# A helical minibinder against a LuxR-type domain

A histidine stands at the rim of this site, between a hydrophobic patch and a stretch of polar surface. It belongs to an HTH LuxR-type domain-containing protein from Bacteroidota, the target of an 88-residue minibinder. All structures here are predicted, and every effect on binding is judged from those models rather than measured.

Target sequence: MPGIQLLILEESIIIQHGLSAVIEKIPAIRDIRFVNSSRELLSFLKHITPGLIILNPCLIEKNHLKSIDEIVKKEKIKTISIHYDKIQATPSIHGNNTIDLSYSEEQIREVIRAELGTLQQEKKPKEKETLSTREEDIVREIAMGLSNKEIADKLFISQHTVITHRKNITRKLGIKSVSGITIYAILNKLIRMNEME

Starting binder: SEEEREEQFRLRALSSELFYAAADFLDDEEPTLEDLEEVVEEIKELVEKYAKDFSPELKERVKDAVERMAKVMEEHVEKVRRRAEEAQ

Predicted structure:
């Protein structure tokens, strides 16, 4: 599954589910994740840099706005705002585009594809967005709880090579912390095993 | 099938919540056992919310993943405790 991680800031499970169903038909999306508040959004961004955020601007608290804007600009994260409150519409603060919940599924996909297209033009070749076979082997062993030394022994490579691969994995996945890669590996194994069934 | 698609959606939603809870805890440089107990309880509530209708096999895989995550978080607390003892 090629490469873009999508984060959705929305508290409504119905809207989350509907957007997921629409987005599943877009092959460029690797993973869809959810946060329910702007506090959760900021906490998530400490650990993972998504390529795209779809956000309900009504959920962005005033005291978080500057921090979100700074991160989005610094990390070059694309944003799309959800528009569904005509009476109290808050302008998209960091969105490059807008989806309206009255749009057809294909219209919503077209907006998302357009933002993904700009991402691929601004970002580097596809190899930076996907893990190599060796990198996937290492993620699998991290999920099993192996140390760098144990991974090196099992895969017949040096510990320095394992460390180099871990750095590349972190960069490719947008994971900012060492502990975050371990949690990611555990959860990714869970998700992928269910997909294969 | 739509049942498999719904189950996968709920699994991804659960995974997102679990990642946030665990990673936020692991970012804490001064975790306590009380903090660990709180995040473990939050994780249990998330599993109840999202996983109650999962197949027995998927429920067991979720339980295994959560247990491994709990060990990672527990090791974080022990690391910090060990460092504090060595600095004395």
């Amino acid at each position: 599954m090629p490469g873009i991680q999508l984060l959705i800031l929305e508290e409504s499970i119905i809207i989350q589910h509907g957007l997921s169903a629409v987005i599943e038909k877009i092959p460029a999306i690797r993973d869809i994740r959810f946060v329910n508040s702007s506090r959760e959004l900021l906490s998530f961004l400490k650990h993972i840099t998504p390529g795209l955020i779809i956000l309900n601007p009504c959920l962005i608290e005033k005291n978080h706005l500057k921090s979100i804007d700074e991160i989005v600009k610094k990390e070059k994260i694309k944003t799309i705002s959800i528009h569904y409150d005509k009476i109290q519409a808050t302008p998209s603060i960091h969105g490059n585009n807008t989806i309206d919940l009255s749009y057809s599924e294909e219209q919503i996909r077209e907006v998302i594809r357009a933002e993904l297209g700009t991402l691929q033009q601004e970002k580097k070749p596809k190899e930076k967005e996907t893990l190599s076979t060796r990198e996937e082997d290492i993620v699998r062993e991290i999920a099993m709880g192996l140390s760098n030394k144990e991974i090196a022994d099992k895969l017949f490579i040096s510990q320095h090579t394992v460390i180099t691969h871990r750095k590349n994995i972190t960069r490719k996945l947008g994971i900012k912390s060492v502990s975050g890669i371990t949690i990611y590996a555990i959860l990714n194994k869970l998700i992928r095993m269910n997909e294969m069934e | 099938s739509e049942e498999e698609r719904e189950e996968q959606f709920r699994l991804r939603a659960l995974s997102s919540e679990l990642f946030y809870a665990a990673a936020d805890f692991l970012d804490d440089e001064e975790p306590t056992l009380e903090d660990l107990e709180e995040v473990v309880e939050e994780i249990k509530e998330l599993v109840e919310k999202y996983a109650k209708d999962f197949s027995p096999e998927l429920k067991e895989r979720v339980k295994d993943a959560v247990e491994r995550m709990a060990k990672v978080m527990e090791e974080h607390v022990e690391k910090v405790r060990r460092r504090a003892e060595e600095a004395q």

The binder's first helix runs past that histidine, the target's His47, while its third lies against the target's C-terminal region. Mutations always refer to the binder, and each design is built on the current lead, initially the starting sequence.

## The first and third helices

Lysine in place of both Phe9 and Arg12, histidine in place of Phe19 and isoleucine in place of Ala22 are predicted to weaken binding greatly. No reliable complex emerges. In the lead, Phe19 nestles among the target's Phe44, His47, Ile48, Ile183, Tyr184 and Leu187, and Phe9 covers a second patch around target Phe34. Making both positions more polar plausibly costs hydrophobic burial.

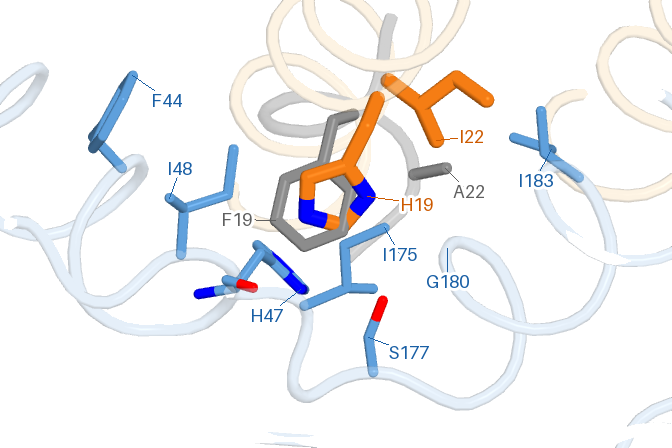
Histidine in place of Phe19 and isoleucine in place of Ala22 near target Phe44, His47 and Ile183, with old side chains gray, new ones orange and target residues blue. Here and below, any dashes link polar atoms that lie close in one sampled model; only those that persist from model to model count as bonds in the text.

Next come aspartate in place of Glu7, alanine in place of Leu58, valine in place of Ala65 and lysine in place of Met69. The predicted call is much weaker binding, with no dependable pose. Met69 rests against the target's Ile183, Ile186 and Leu187, probably a poor home for a charge.

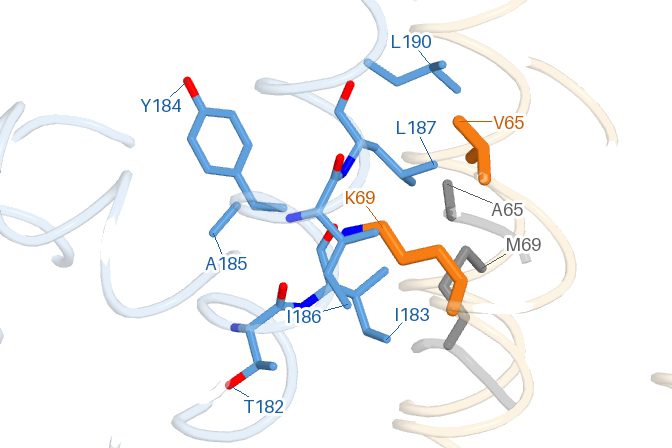
Lysine in place of Met69 and valine in place of Ala65, laid onto the lead's pose near target Ile183, Ile186 and Leu187.

Tyrosine in place of Phe9, valine in place of both Arg61 and Arg68, and leucine in place of Met69 probably leave the binder holding far less tightly. Its placement becomes uncertain. Valine cannot make Arg68's side-chain hydrogen bond to the backbone of target Ala143, but any of the four mutations could contribute.

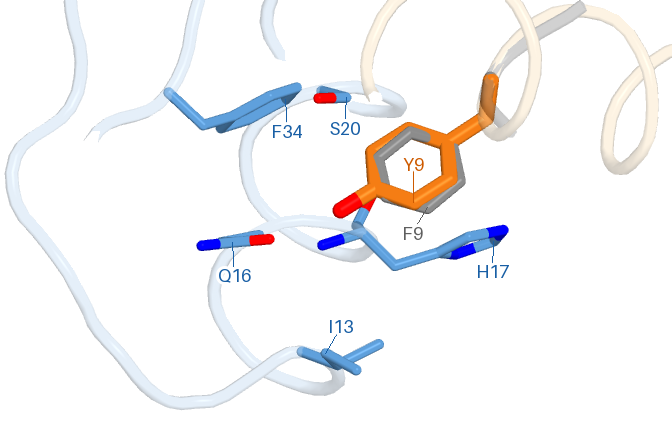
Tyrosine in place of Phe9, laid onto the lead's pose beside target Gln16, His17 and Phe34.

The design with lysine in place of Leu18 and alanine in place of Lys49 is predicted to engage much less strongly than the lead. It finds no convincing pose. Lys49 has no steady target contact, so suspicion falls on the charge at position 18, where leucine meets the target's Leu187.

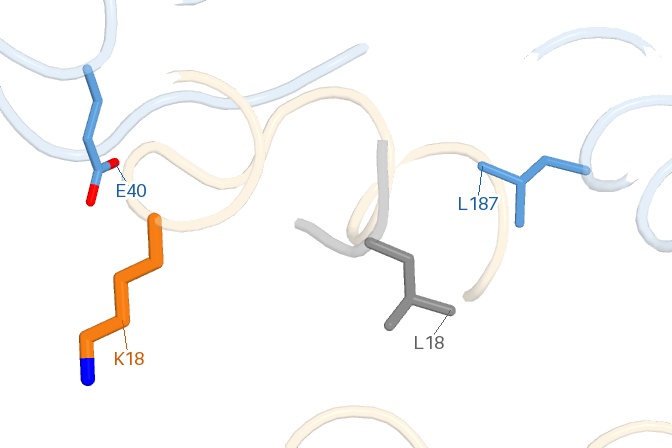
Lysine in place of Leu18, laid onto the lead's pose near target Glu40 and Leu187.

Valine in place of both Phe19 and Ala65, glutamate in place of Ala23 and glutamine in place of Arg61 should weaken binding sharply. Again the complex is ill defined. Valine may be too small to span Phe19's patch, and glutamate may crowd the target's His47, which lies against Ala23.

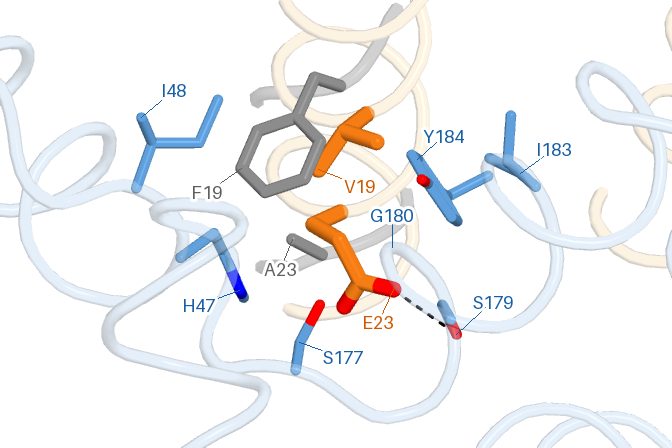
Valine in place of Phe19 and glutamate in place of Ala23, near target His47, Ile48 and Ile183.

## The binder's N-terminal end and the polar margins

For arginine in place of Gln8 with methionine in place of Phe54, the prediction is much stronger binding. Gln8 hydrogen-bonded to the target's Asn194 and Ile191 backbone. Arg8 instead forms a salt bridge with target Glu24, and the binder's Arg12 joins it. This charge pairing is the likely gain, since position 54 makes no steady contact before or after, although neither mutation is tested alone. This design becomes the current lead.

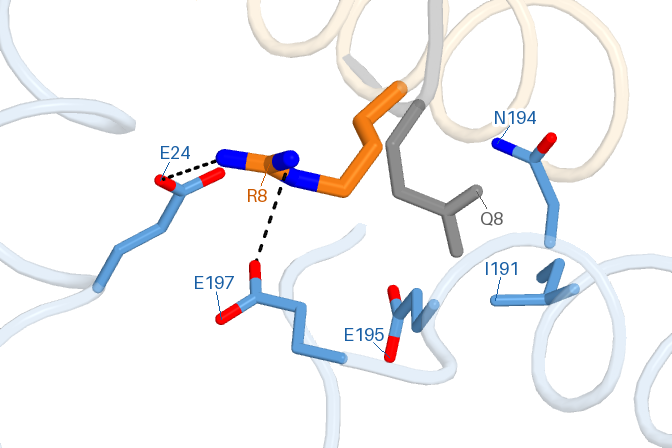
Arginine in place of Gln8, with target Glu24, Ile191 and Asn194.

Methionine in place of Ala23 and tryptophan in place of Leu58 probably leave binding far weaker. Both add contacts: methionine reaches the target's Gly180, while tryptophan spreads over Leu190, Met193 and Asn194 and hydrogen-bonds to Glu197. But the binder's Glu6 and Glu17 lose their hydrogen bonds, and Phe9 leaves target Phe34. The added bulk may disturb the first helix's seating.

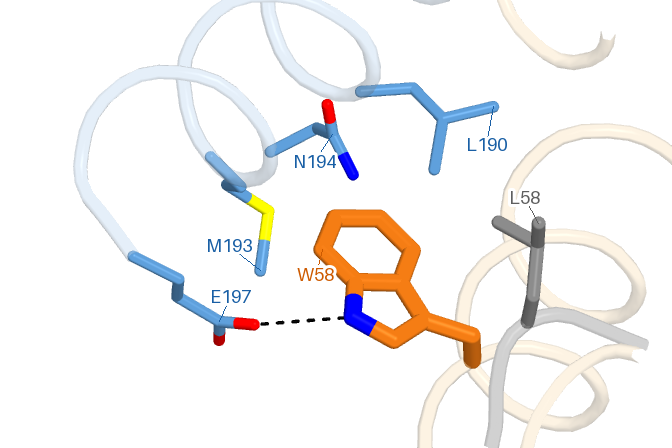
Tryptophan in place of Leu58, beside target Leu190, Met193, Asn194 and Glu197.

A design with phenylalanine in place of Arg8, glutamine in place of Glu17, threonine in place of Leu26 and methionine in place of Arg61 is expected to engage far less strongly. The model cannot place it securely. Phenylalanine cannot pair with the target's Glu24, and threonine offers less hydrophobic surface to target Ile183.

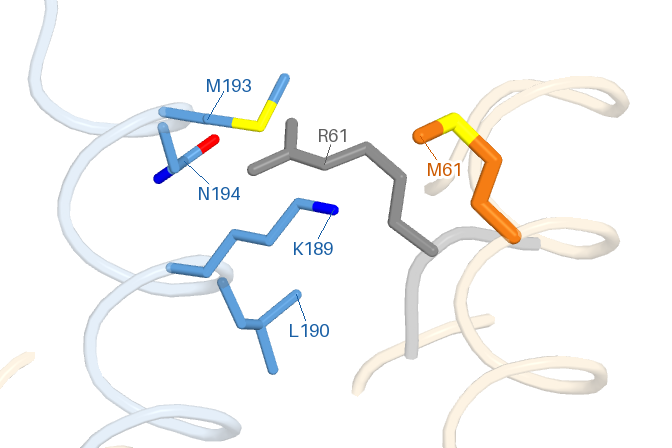
Methionine in place of Arg61, laid onto the lead's pose near target Leu190 and Met193.

Arginine in place of Glu17 and aspartate in place of Arg61 are predicted to leave binding about the same. Glu17 hydrogen-bonded to the target's Asn36 but sat near its like-charged Glu40, with which Arg17 now forms a salt bridge. Asp61 only grazes target Met193, where arginine lay snugly. Gain and loss may cancel, and the lead stays.

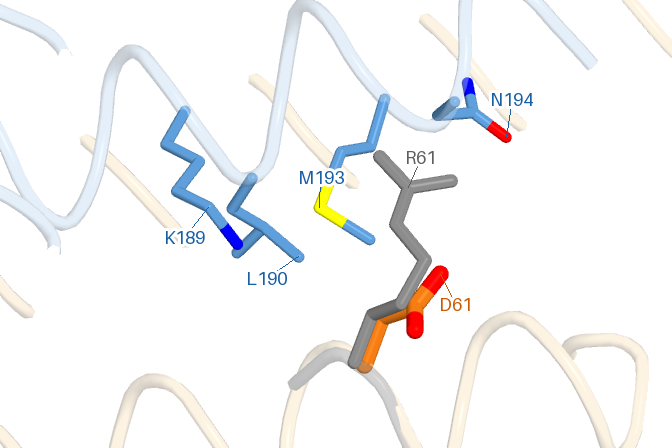
Aspartate in place of Arg61, near target Leu190 and Met193.

With alanine in place of Ser16 and valine in place of Glu17, the predicted call is a steep drop in binding. No trustworthy pose remains. Neither new side chain can hydrogen-bond, so the links to the target's Phe34 backbone and Asn36 are presumably forfeited.

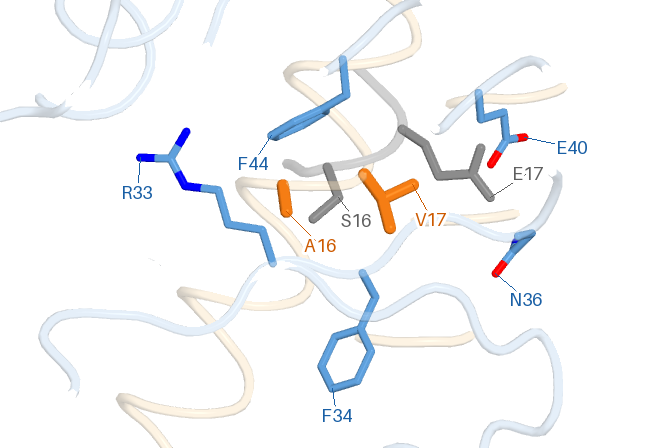
Alanine in place of Ser16 and valine in place of Glu17, near target Arg33, Phe34 and Asn36.

## The hydrophobic patch and its surroundings

Valine in place of Ala65 and asparagine in place of Arg68 probably leave the binder holding less tightly. Valine settles against the target's Ile186, and asparagine keeps the hydrogen bond to its Ala143 backbone. The binder's Phe19 loses touch with target Tyr184, but the contacts otherwise explain little.

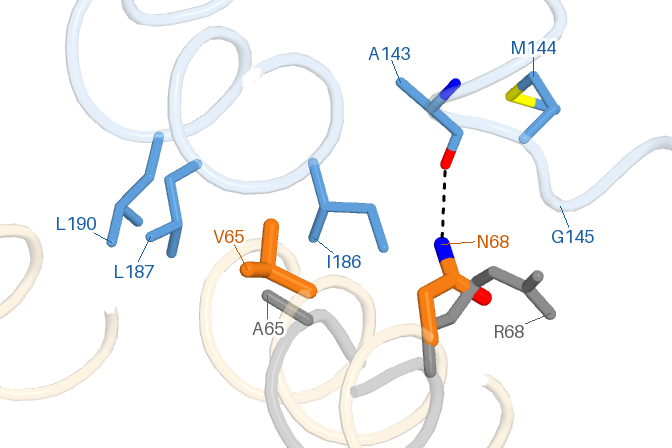
Asparagine in place of Arg68 and valine in place of Ala65, near target Ala143 and Ile186.

The design with lysine in place of Glu6 and isoleucine in place of Met69 is modelled as engaging much less strongly. Isoleucine adds a contact with the target's Ile183. However, lysine loses Glu6's hydrogen bond to target His17, Arg8's salt bridge breaks, and Phe9 slips off target Ile13 and Gln16. The damage seems concentrated at the binder's N-terminal end.

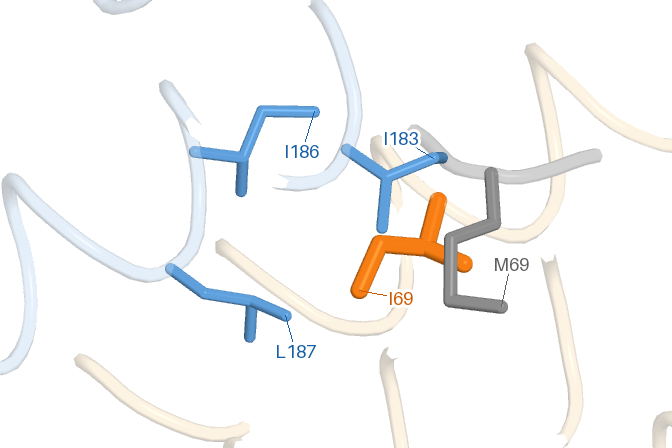
Isoleucine in place of Met69, against target Ile183, Ile186 and Leu187.

Methionine in place of Arg5 and leucine in place of Phe19 are predicted to weaken binding. The binder adopts a different pose, with its new leucine on the target's Gly18 and Leu19, away from the original patch. Arg5 only brushed the target, so the missing aromatic ring is the likelier cause.

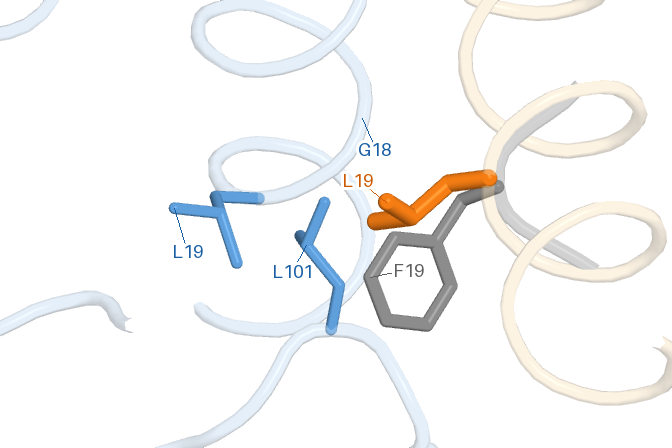
Leucine in place of Phe19, with the old binder laid onto the new pose, near target Gly18, Leu19 and Leu101.

Now take serine in place of Ala23, glutamate in place of both Asp24 and Asp64, and leucine in place of Met69. The predicted call is much stronger binding. Serine stays against the target's His47. The binder's longer Glu24 keeps a hydrogen bond to target Ser43 and switches its salt bridge from Lys46 to Arg39. Leu69 trades target Leu187 for Ile183 while keeping Ile186, and Glu64 just reaches target Lys189. Better polar reach and hydrophobic fit may both help, and all four mutations pass into the new lead.

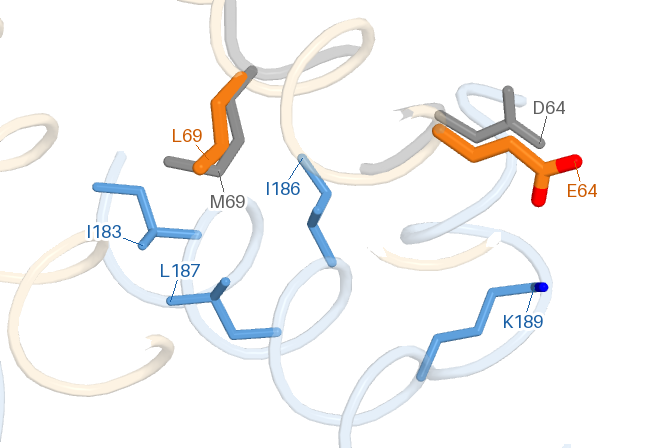
Leucine in place of Met69 and glutamate in place of Asp64, near target Ile183, Ile186 and Lys189.

Glutamine in place of Arg8 and valine in place of Asp27 probably loosen binding greatly. The model settles on no clear arrangement. The pair removes a salt bridge to the target's Glu24 and a hydrogen bond to its His47, and either loss could matter.

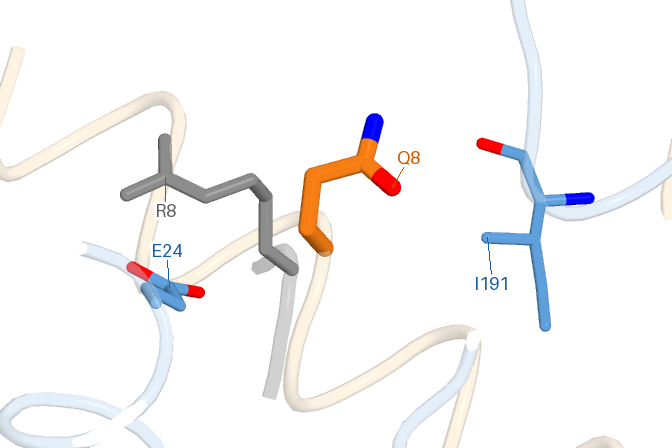
Glutamine in place of Arg8, laid onto the lead's pose near target Glu24 and Ile191.

The design with glutamine in place of Glu6, aspartate in place of Glu17, isoleucine in place of Phe19 and alanine in place of Val72 is predicted to engage far less strongly. The pose shifts. Asp17 finds the target's Arg33, but Ile19 lacks the ring's contacts with target Phe44 and His47. Position 6 loses its hydrogen bond, Arg8 its salt bridge, and position 72 its contact with target Thr182.

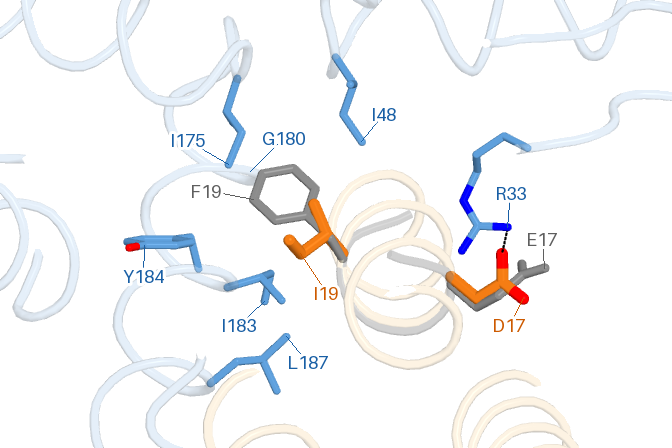
Isoleucine in place of Phe19 and aspartate in place of Glu17, with the old binder laid onto the new pose, near target Arg33, Ile48 and Ile183.

## What the target wants

The best design carries Arg8, Ser23, Glu24, Met54, Glu64 and Leu69. Its interface is confidently modelled, and its predicted binding is far stronger than the starting binder's.

Final binder: SEEEREERFRLRALSSELFYAASEFLDDEEPTLEDLEEVVEEIKELVEKYAKDMSPELKERVKEAVERLAKVMEEHVEKVRRRAEEAQ

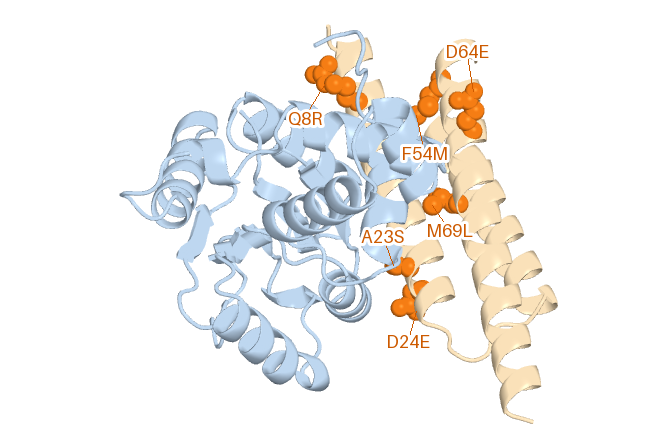
The final complex, with the target pale blue, the binder pale orange and side chains that differ from the start as orange spheres.

Because mutations came in groups, preferences at single positions are inferences. The predictions favor a hydrophobic center: binder Phe19 between target Phe44, His47 and Ile183, supported by Leu18, Leu26 and Leu69, with Phe9 covering the second patch. Every design that replaces either phenylalanine fares worse.

Around that center, they favor matched polar partners: binder Arg8 and Arg12 for target Glu24, Glu6 for target His17, Ser16 for the target's Phe34 backbone, Glu24 for target Arg39 and Ser43, and Asp27 for target His47. Position 17 appears to accept glutamate or arginine, and small residues suit positions 23 and 65.

The models argue against lysine at hydrophobic positions, stripping out hydrogen-bonding side chains, and adding bulk that gains local contacts while the first helix loses its own.